# Designing an antibody against an Amycolatopsis DUF222 protein

The target is a DUF222 domain-containing protein from Amycolatopsis.

Target sequence: MTVQHHLIDDACAEVGERLAGEFAGWLSPAAVGHIVRAAARDLDGQIVPEALGEMLHRLAGFRIARLVGATHGTYQPSRDHAWTP

Starting antibody Fv, with each chain numbered sequentially: VH: QVQLVQSGAEVKKPGASVKVSCKASGYTFTNQFLNWMRQAPGQGLEWMGWILVVDGLTTYADKFQGRVTFTLDTSISTAYMELSRLRSDDTAVYYCARSQFGRQPGRNGIDIWGQGTLVTVSS VL: DVVMTQSPLSLPVTLGQPASISCRSSQSLLFNKRNNYLHWYLQKPGQSPQLLIYLASNRASGVPDRFSGSGSGTDFTLKISRVEAEDVGVYYCMQNYSEQPTFGQGTKLEIK

Folding the sequences together gives this model.
């Protein structure tokens, strides 16, 4: 396992846990984890390693929020999730 | 009425492929993960993976990675599961089933199942 | 993979008597000290599985109140307070905490 793969796995686990908490009434942790790993694959090679966690949270969170909003009307995550408008 | 209707039973030889369809009706097709499970005769349920219908994003169970493919035809509200390089131990009933998004926790599970499609793999 | 272990695998019960089915997971299914991502299904003879209990303890719509679920973390129980003839079938627990959802082996409930 390369150093980059270890960092990606850790970031996915941390971001997945946080987003699963935010969207607990909407998606299971399994579903959130799926979406987070897909976002991580899309970011691979696009950003510096130290920015991975923040960018992953923003991208995956945006995708889940859009999915939830398109399905059941407008949903806005709490600002205490560090989401910026 | 809300339902998932699957294609009919299939008999295949080892080495062949099978493609099972799953047509949704009575609800919005894109508002779900569609799961695929199988159940060998007299055995328990095994999760094969799912597809997020709105964007086609797939997850395959590790056991089936490389042999299974999920696809969609959204114009007819239909999902497909294709399993290749069939073996006799792939003989099973195959199910599609939905997991919906929802404000209420009850939608975190798999709630609507298709009727199942028997696939028999024999020489 | 998260391994789900059910006991007993075969459960003969007299009509009107209680029944209890155990499900144990190889890791905790408790998320955020709040929700257990464990669900129960019944597959009646010749039918597809149907959801009975979601998130360990919540009855799905239309499920009779003689069915109840309890437990947390790694140990879960499904109880039927009075078994009826229509309750015959195979009961499965399933977890969707991990990215690889898994089912227990099943418990076959029969009237003896």
């Amino acid at each position: 396992m390369t150093v980059q793969h270890h960092l990606i796995d850790d970031a996915c686990a941390e971001v997945g846990e946080r987003l699963a908490g935010e969207f607990a009434g909407w998606l299971s942790p399994a579903a959130v984890g799926h979406i987070v790993r897909a976002a991580a694959r899309d970011l691979d090679g696009q950003i510096v390693p130290e920015a991975l966690g923040e960018m992953l949270h923003r991208l995956a969170g945006f995708r889940i929020a859009r999915l939830v909003g398109a399905t059941h009307g407008t949903y806005q995550p709490s600002r205490d999730h560090a989401w910026t408008p | 009425q809300v339902q998932l209707v699957q294609s009919g039973a299939e008999v295949k030889k080892p080495g062949a492929s099978v493609k099972v369809s799953c047509k949704a009706s009575g609800y919005t097709f894109t508002n779900q993960f569609l799961n695929w499970m199988r159940q060998a005769p007299g055995q328990g349920l095994e999760w094969m993976g799912w597809i997020l219908v709105v964007d086609g994003l797939t997850t395959y169970a590790d056991k089936f990675q490389g042999r299974v493919t999920f696809t969609l035809d959204t114009s007819i509200s239909t999902a497909y599961m294709e399993l290749s390089r069939l073996r006799s131990d792939d003989t099973a009933v195959y199910y599609c089933a939905r997991s919906q998004f929802g404000r209420q926790p009850g939608r975190n599970g798999i709630d609507i199942w298709g009727q199942g499609t028997l696939v028999t793999v024999s020489s | 993979d998260v391994v789900m272990t059910q006991s007993p695998l075969s459960l003969p019960v007299t009509l009107g008597q209680p029944a209890s089915i155990s499900c144990r997971s190889s890791q905790s299914l408790l998320f955020n000290k709040r929700n257990n991502y464990l669900h129960w299904y019944l597959q009646k003879p010749g039918q597809s599985p149907q959801l009975l209990i979601y998130l360990a303890s919540n009855r799905a719509s239309g499920v009779p109140d003689r069915f109840s679920g309890s437990g947390s973390g790694t140990d879960f129980t499904l109880k039927i307070s009075r078994v009826e003839a229509e309750d015959v079938g195979v009961y499965y627990c399933m977890q969707n905490y991990s990215e690889q959802p898994t089912f227990g082996q099943g418990t076959k409930l029969e009237i003896k």

All structures and outcomes here come from comparing computed models, and none has been measured.

## 1. What does light Y37R + E99D do?

In the starting antibody, our first reference, light Y37 rests on target S28 and P29, while light E99 touches target G33 and forms a salt bridge with target R37. Predicted binding is much weaker with the substitutions, and no reliable pose emerges. Losing the ring and shortening the acid could each contribute.

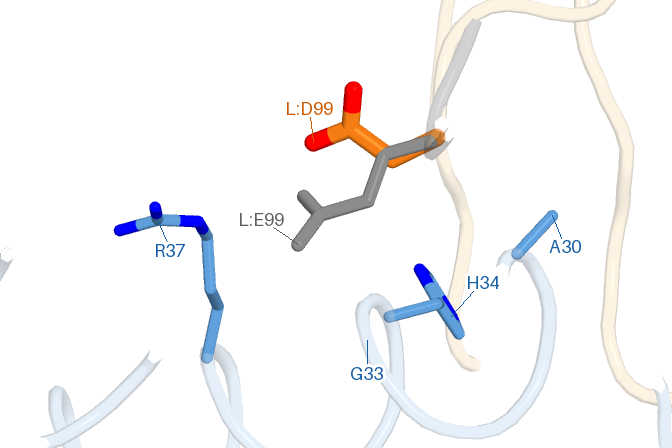
Light E99D, overlaid on the reference pose near target G33 and R37, with the old side chain gray, the new one orange and target residues blue. The close-ups each come from a single predicted structure, whose polar contacts are dashed; the text follows the consensus of the predictions, so the two can differ.

## 2. How does heavy W50Y + V54L + R103T with light Y97V fare?

Heavy W50 covers target A30, A31 and H34, heavy V54 meets target L67, and heavy R103 lies against target W26. Light Y97 shares a backbone hydrogen bond with target A30. The design is computed to be highly unfavorable. Its placement is uncertain, but tyrosine may cover too little of the surface that tryptophan fills.

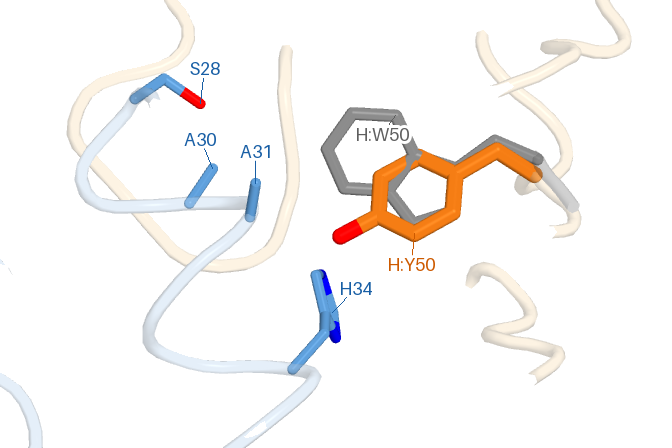
Heavy W50Y beside target A30, A31 and H34.

## 3. What follows from heavy N31R + W50R + F101R + R103E?

Heavy N31 touches target T71, and heavy F101 meets target L27, L67 and, through its backbone, H72. Heavy W50 and R103 sit as before. The predicted effect is strongly negative, leaving no dependable pose. Charged arginines are probably poor replacements for rings on largely nonpolar surfaces, though neither is tested alone.

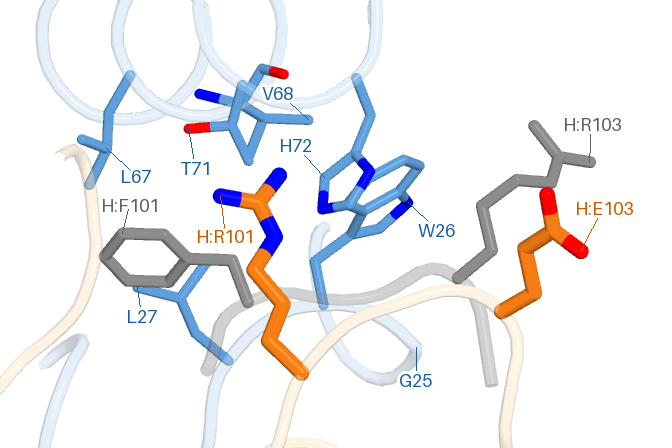
Heavy F101R + R103E, overlaid on the reference pose near target W26, L27 and L67.

## 4. What happens with heavy W50Y + G102V?

Heavy W50 lies on the target helix around A31, and heavy G102 bonds backbone to backbone with target W26. Predicted binding is sharply reduced, and the antibody cannot be placed confidently. Valine may restrict a loop shape that glycine allows, or the smaller ring may be responsible.

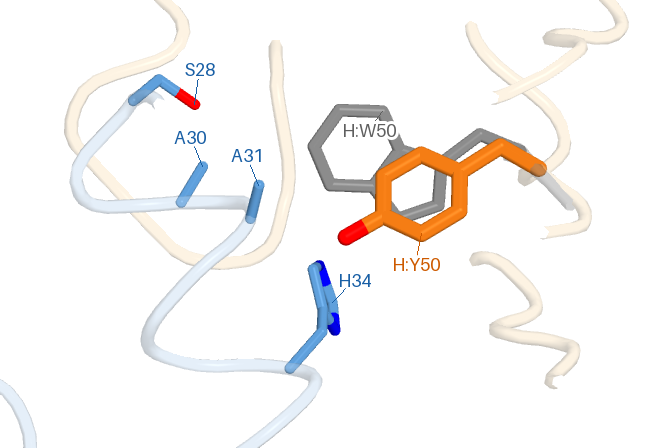
Heavy W50Y with target S28, A30, A31 and H34.

## 5. How does light F31Y + Y37L compare?

Light F31 nestles among target E17, A20, G21 and P29, and light Y37 also touches that proline. The pair is predicted to be damaging. With no trustworthy pose, the contacts cannot separate the added hydroxyl from the lost ring.

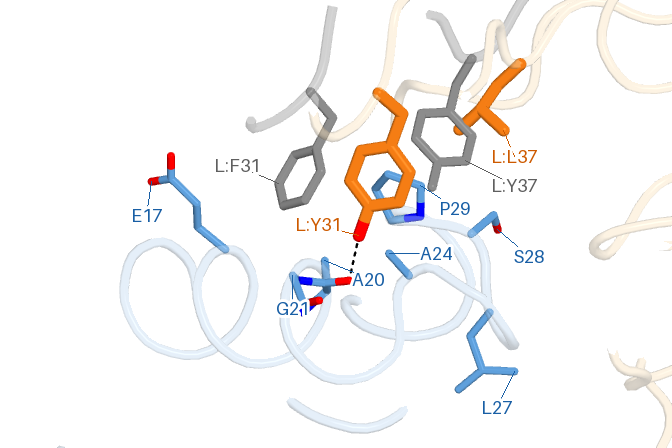
Light F31Y + Y37L near target E17, A20, S28 and P29.

## 6. What about light Y37F alone?

This removes just the hydroxyl from the ring lying on target S28 and P29. Predicted binding is essentially unchanged, and the reference keeps tyrosine. Phenylalanine makes the same contacts, suggesting that the hydroxyl adds little in this design.

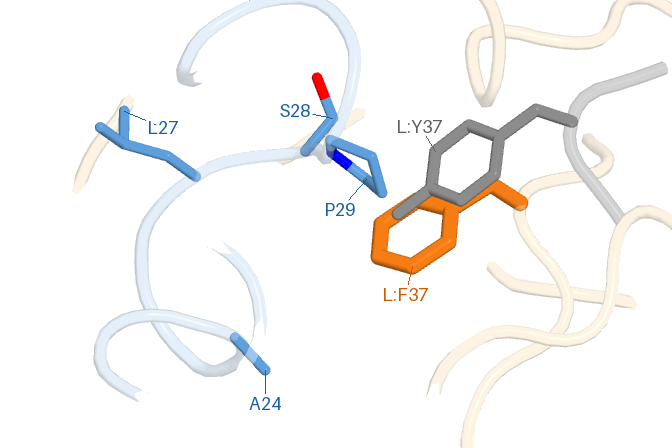
Light Y37F against target S28 and P29.

## 7. What comes of heavy N31L + V54W + G102V with light Y37L?

The original residues contact target T71, L67, W26 and the S28–P29 stretch, respectively. Predicted binding is far weaker, with no clear binding mode. Heavy G102V and light Y37L both recur from unfavorable designs, which makes them suspects without isolating either.

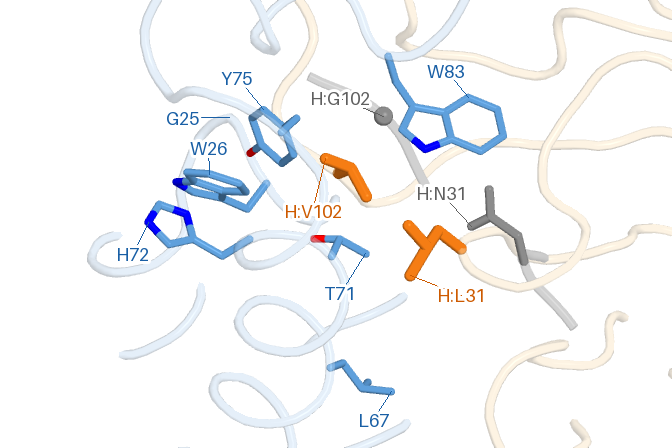
Heavy G102V + N31L near target G25, W26, L67 and T71.

## 8. What is the effect of heavy N108R?

Heavy N108 only grazes target W26, L27 and S28. Arginine here is computed to be unfavorable. The pose becomes uncertain, perhaps because a long, charged side chain is hard to accommodate beside this target loop.

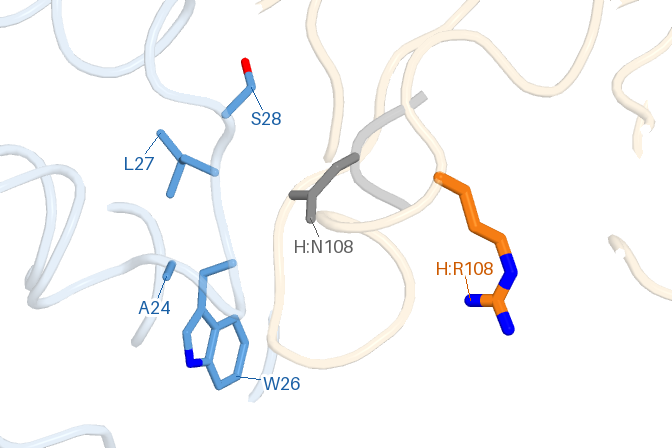
Heavy N108R, overlaid on the reference pose near target W26, L27 and S28.

## 9. How does light Y37L + N96L + Y97M + S98V perform?

All four face the target's S28–A30 stretch: light Y37 lies against it, light Y97 bonds to its backbone, and light N96 and S98 brush it. The combination is predicted to be very damaging, and its contacts cannot be assigned. These nonpolar replacements may reshape the third light-chain binding loop, besides removing the ring at light 37.

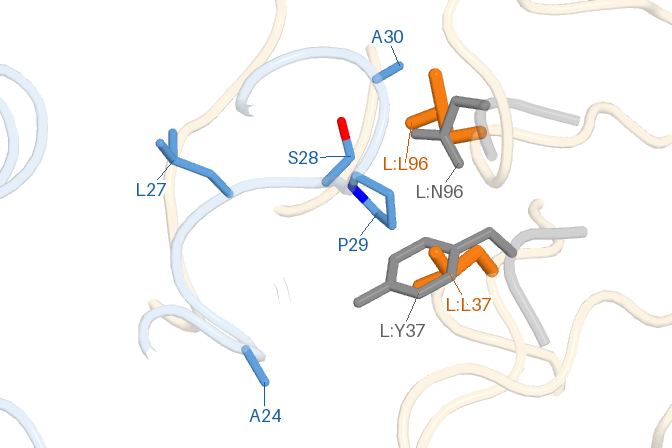
Light Y37L + N96L beside target S28, P29 and A30.

## 10. What does heavy F101M with light Y37K do?

Both substitutions replace rings, one against target L27 and L67, the other against target S28 and P29. Predicted binding is greatly reduced, so the starting antibody remains the reference. No firm pose emerges, but lysine would plausibly be a poor partner for the proline.

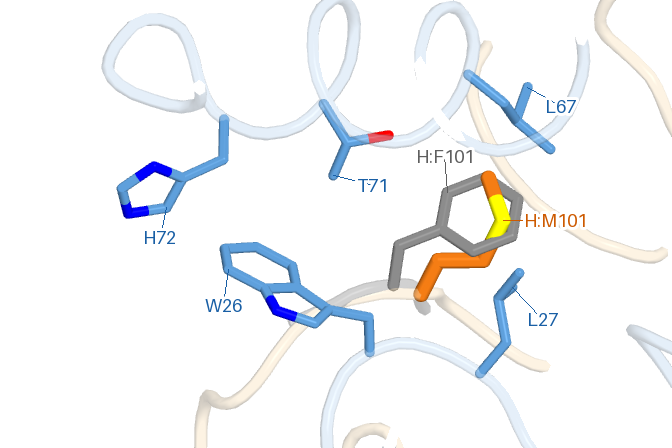
Heavy F101M near target L27, L67 and H72.

## 11. What happens with heavy L57D?

Heavy L57 leans on target A38. The predicted effect of aspartate is strongly positive, and this design becomes the reference.

Heavy D57 forms a salt bridge with target R41 and both touches and hydrogen bonds to target H34, while heavy T59 loses its packing against that histidine. The gain belongs to this single substitution, probably because an acid engages polar neighbors that leucine leaves unused.

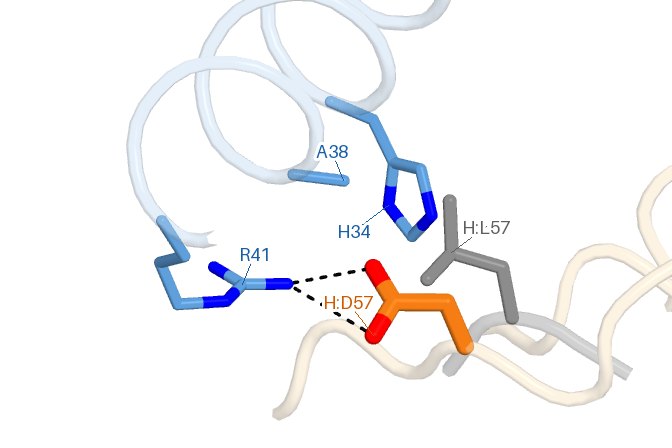
Heavy L57D among target H34, A38 and R41.

## 12. How does heavy D57Y + F101I compare?

Heavy D57 holds target H34 and R41, while heavy F101 touches target L27, L67 and T71 and bonds through its backbone to target H72. Predicted binding is stronger, and both substitutions pass into the reference.

Heavy Y57 gives up the salt bridge but lies along target A38 and D42, hydrogen bonding to the latter and, through its backbone, to target H34. Heavy I101 keeps both leucine contacts. Tyrosine's reach or isoleucine's fit could explain the gain.

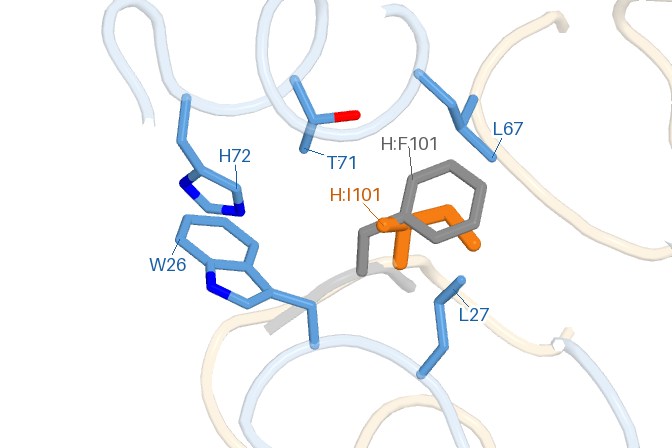
Heavy F101I beside target L27, L67 and T71.

## 13. What follows from heavy T59E with light Y37R + N58D + E99L?

Heavy T59 hydrogen bonds to target H34. Light Y37 covers target S28 and P29, light N58 skims target P85, and light E99 pairs with target R37. This set is computed to be highly unfavorable and yields no reliable pose. Leucine cannot keep the salt bridge and the ring at light 37 is gone again, either of which may matter.

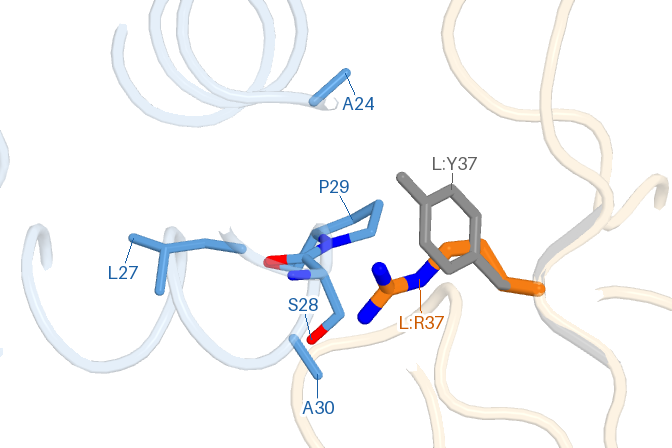
Light Y37R, overlaid on the reference pose near target S28, P29 and A30.

## 14. How does heavy N31E + L52F + Q104Y with light N58Y fare?

Heavy L52 sits against target H34 and I35. Heavy N31 has glancing contact with target L67, A70 and T71, as light N58 does with target P85, and heavy Q104 has no steady partner. Predicted binding is reduced, so the reference stands.

Heavy E31 and F52 both reach target L67, while neither new tyrosine finds a lasting contact. Heavy N108 gains a bond to target S28, but heavy F33 loses target I35. Heavy Y57 shifts its packing from target D42 to R41 and loses its bond to target H34. The bulkier heavy F52 may be displacing its neighbors.

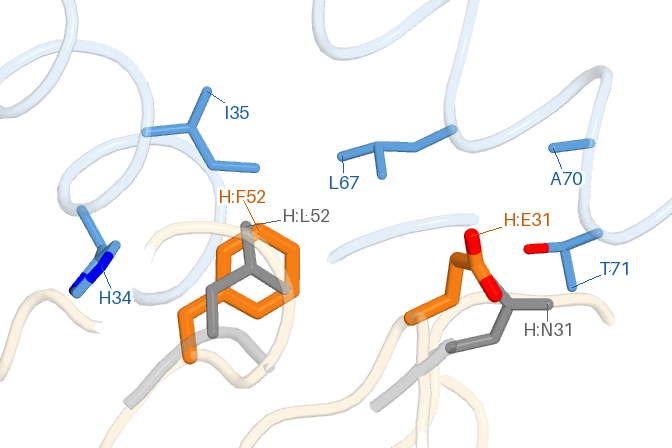
Heavy L52F + N31E near target H34, I35 and L67.

## 15. What is the effect of heavy N108D?

In the current reference, heavy N108 rests on target L27. Aspartate is predicted to be tolerated, with no clear gain, and is not kept. It only brushes target L27 and S28, and heavy F33 and Y57 lose packing against target I35 and D42, respectively. Its similarity in size to asparagine may explain why it is accepted where arginine, in an earlier reference, is not.

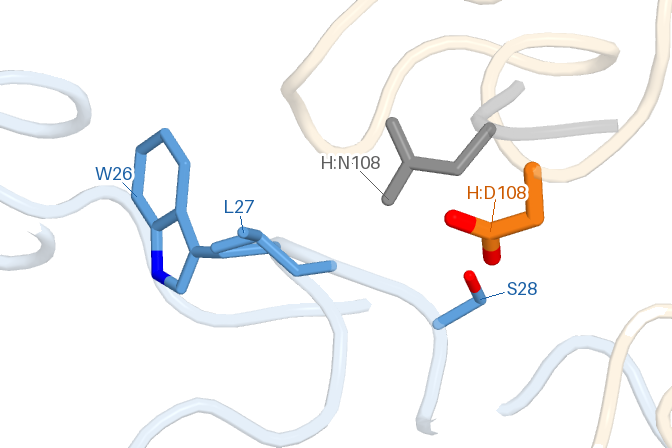
Heavy N108D beside target W26, L27 and S28.

## 16. What comes of heavy V54D + Y57D + S99A + R107G?

Heavy V54 just reaches target L67, and heavy Y57 engages target H34, A38 and D42. Heavy S99 and R107 have no consistent target contact. Predicted binding is improved, making this the new reference.

Heavy D54 settles against target L67, heavy D57 recovers its bonds to target H34 and R41, and heavy G107 pairs its backbone with that of target G25. Heavy A99 still has no steady partner. Elsewhere, heavy N31 and N108 bond to the backbones of target L67 and S28, respectively, and heavy I112 meets target H81. Glycine may let the loop sit closer, but no substitution can be credited alone.

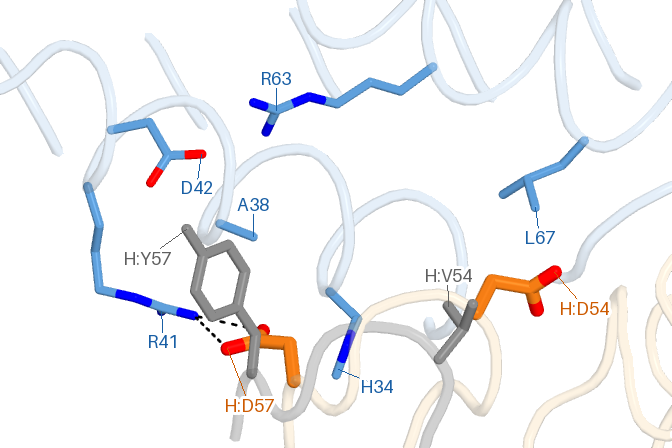
Heavy Y57D + V54D near target H34, R41 and L67.

## 17. What does light F31N do?

Light F31 spans target E17, A20, G21 and P29. Predicted binding stays about the same, and the reference retains phenylalanine. Asparagine keeps only the proline contact, so the ring's wider coverage seems to add little.

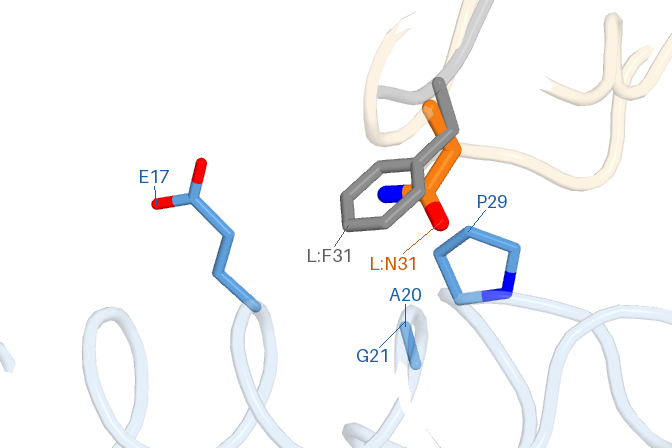
Light F31N with target E17, A20, G21 and P29.

## What does this target want from a binder?

The best overall is design 16, with much stronger predicted binding than the start and a confidently modelled interface. It carries heavy V54D + L57D + S99A + F101I + R107G and the original light chain.

Final sequence: VH: QVQLVQSGAEVKKPGASVKVSCKASGYTFTNQFLNWMRQAPGQGLEWMGWILVDDGDTTYADKFQGRVTFTLDTSISTAYMELSRLRSDDTAVYYCARAQIGRQPGGNGIDIWGQGTLVTVSS VL: DVVMTQSPLSLPVTLGQPASISCRSSQSLLFNKRNNYLHWYLQKPGQSPQLLIYLASNRASGVPDRFSGSGSGTDFTLKISRVEAEDVGVYYCMQNYSEQPTFGQGTKLEIK

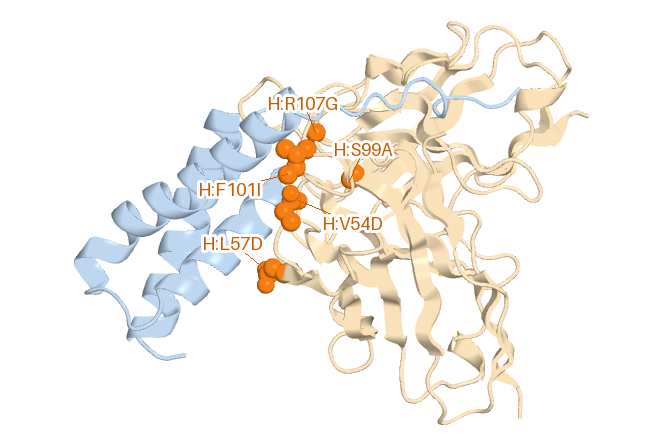
The whole final complex, with the target pale blue, the antibody pale orange and side chains that differ from the start as orange spheres.

The predictions most clearly favor a side chain at heavy 57 that can hydrogen bond to the target helix: aspartate for target H34 and R41, or tyrosine for target D42. Only aspartate is tested alone. At heavy 101, they favor a hydrophobic residue, isoleucine or phenylalanine, against target L27 and L67. At light 37, either tyrosine or phenylalanine serves over target S28 and P29.

The best model also keeps heavy W50 across target A30, A31 and H34, and the acidic light E99 opposite target R37. Glycines at heavy 102 and 107 bond to the backbone of target W26 and G25. Light-chain framework residues surround target W83, though no design tests them.

The predictions argue against arginine at heavy 108. Less directly, since these substitutions always come in groups, they discourage leucine or a positive charge at light 37, valine at heavy 102, and replacing heavy W50 or light E99.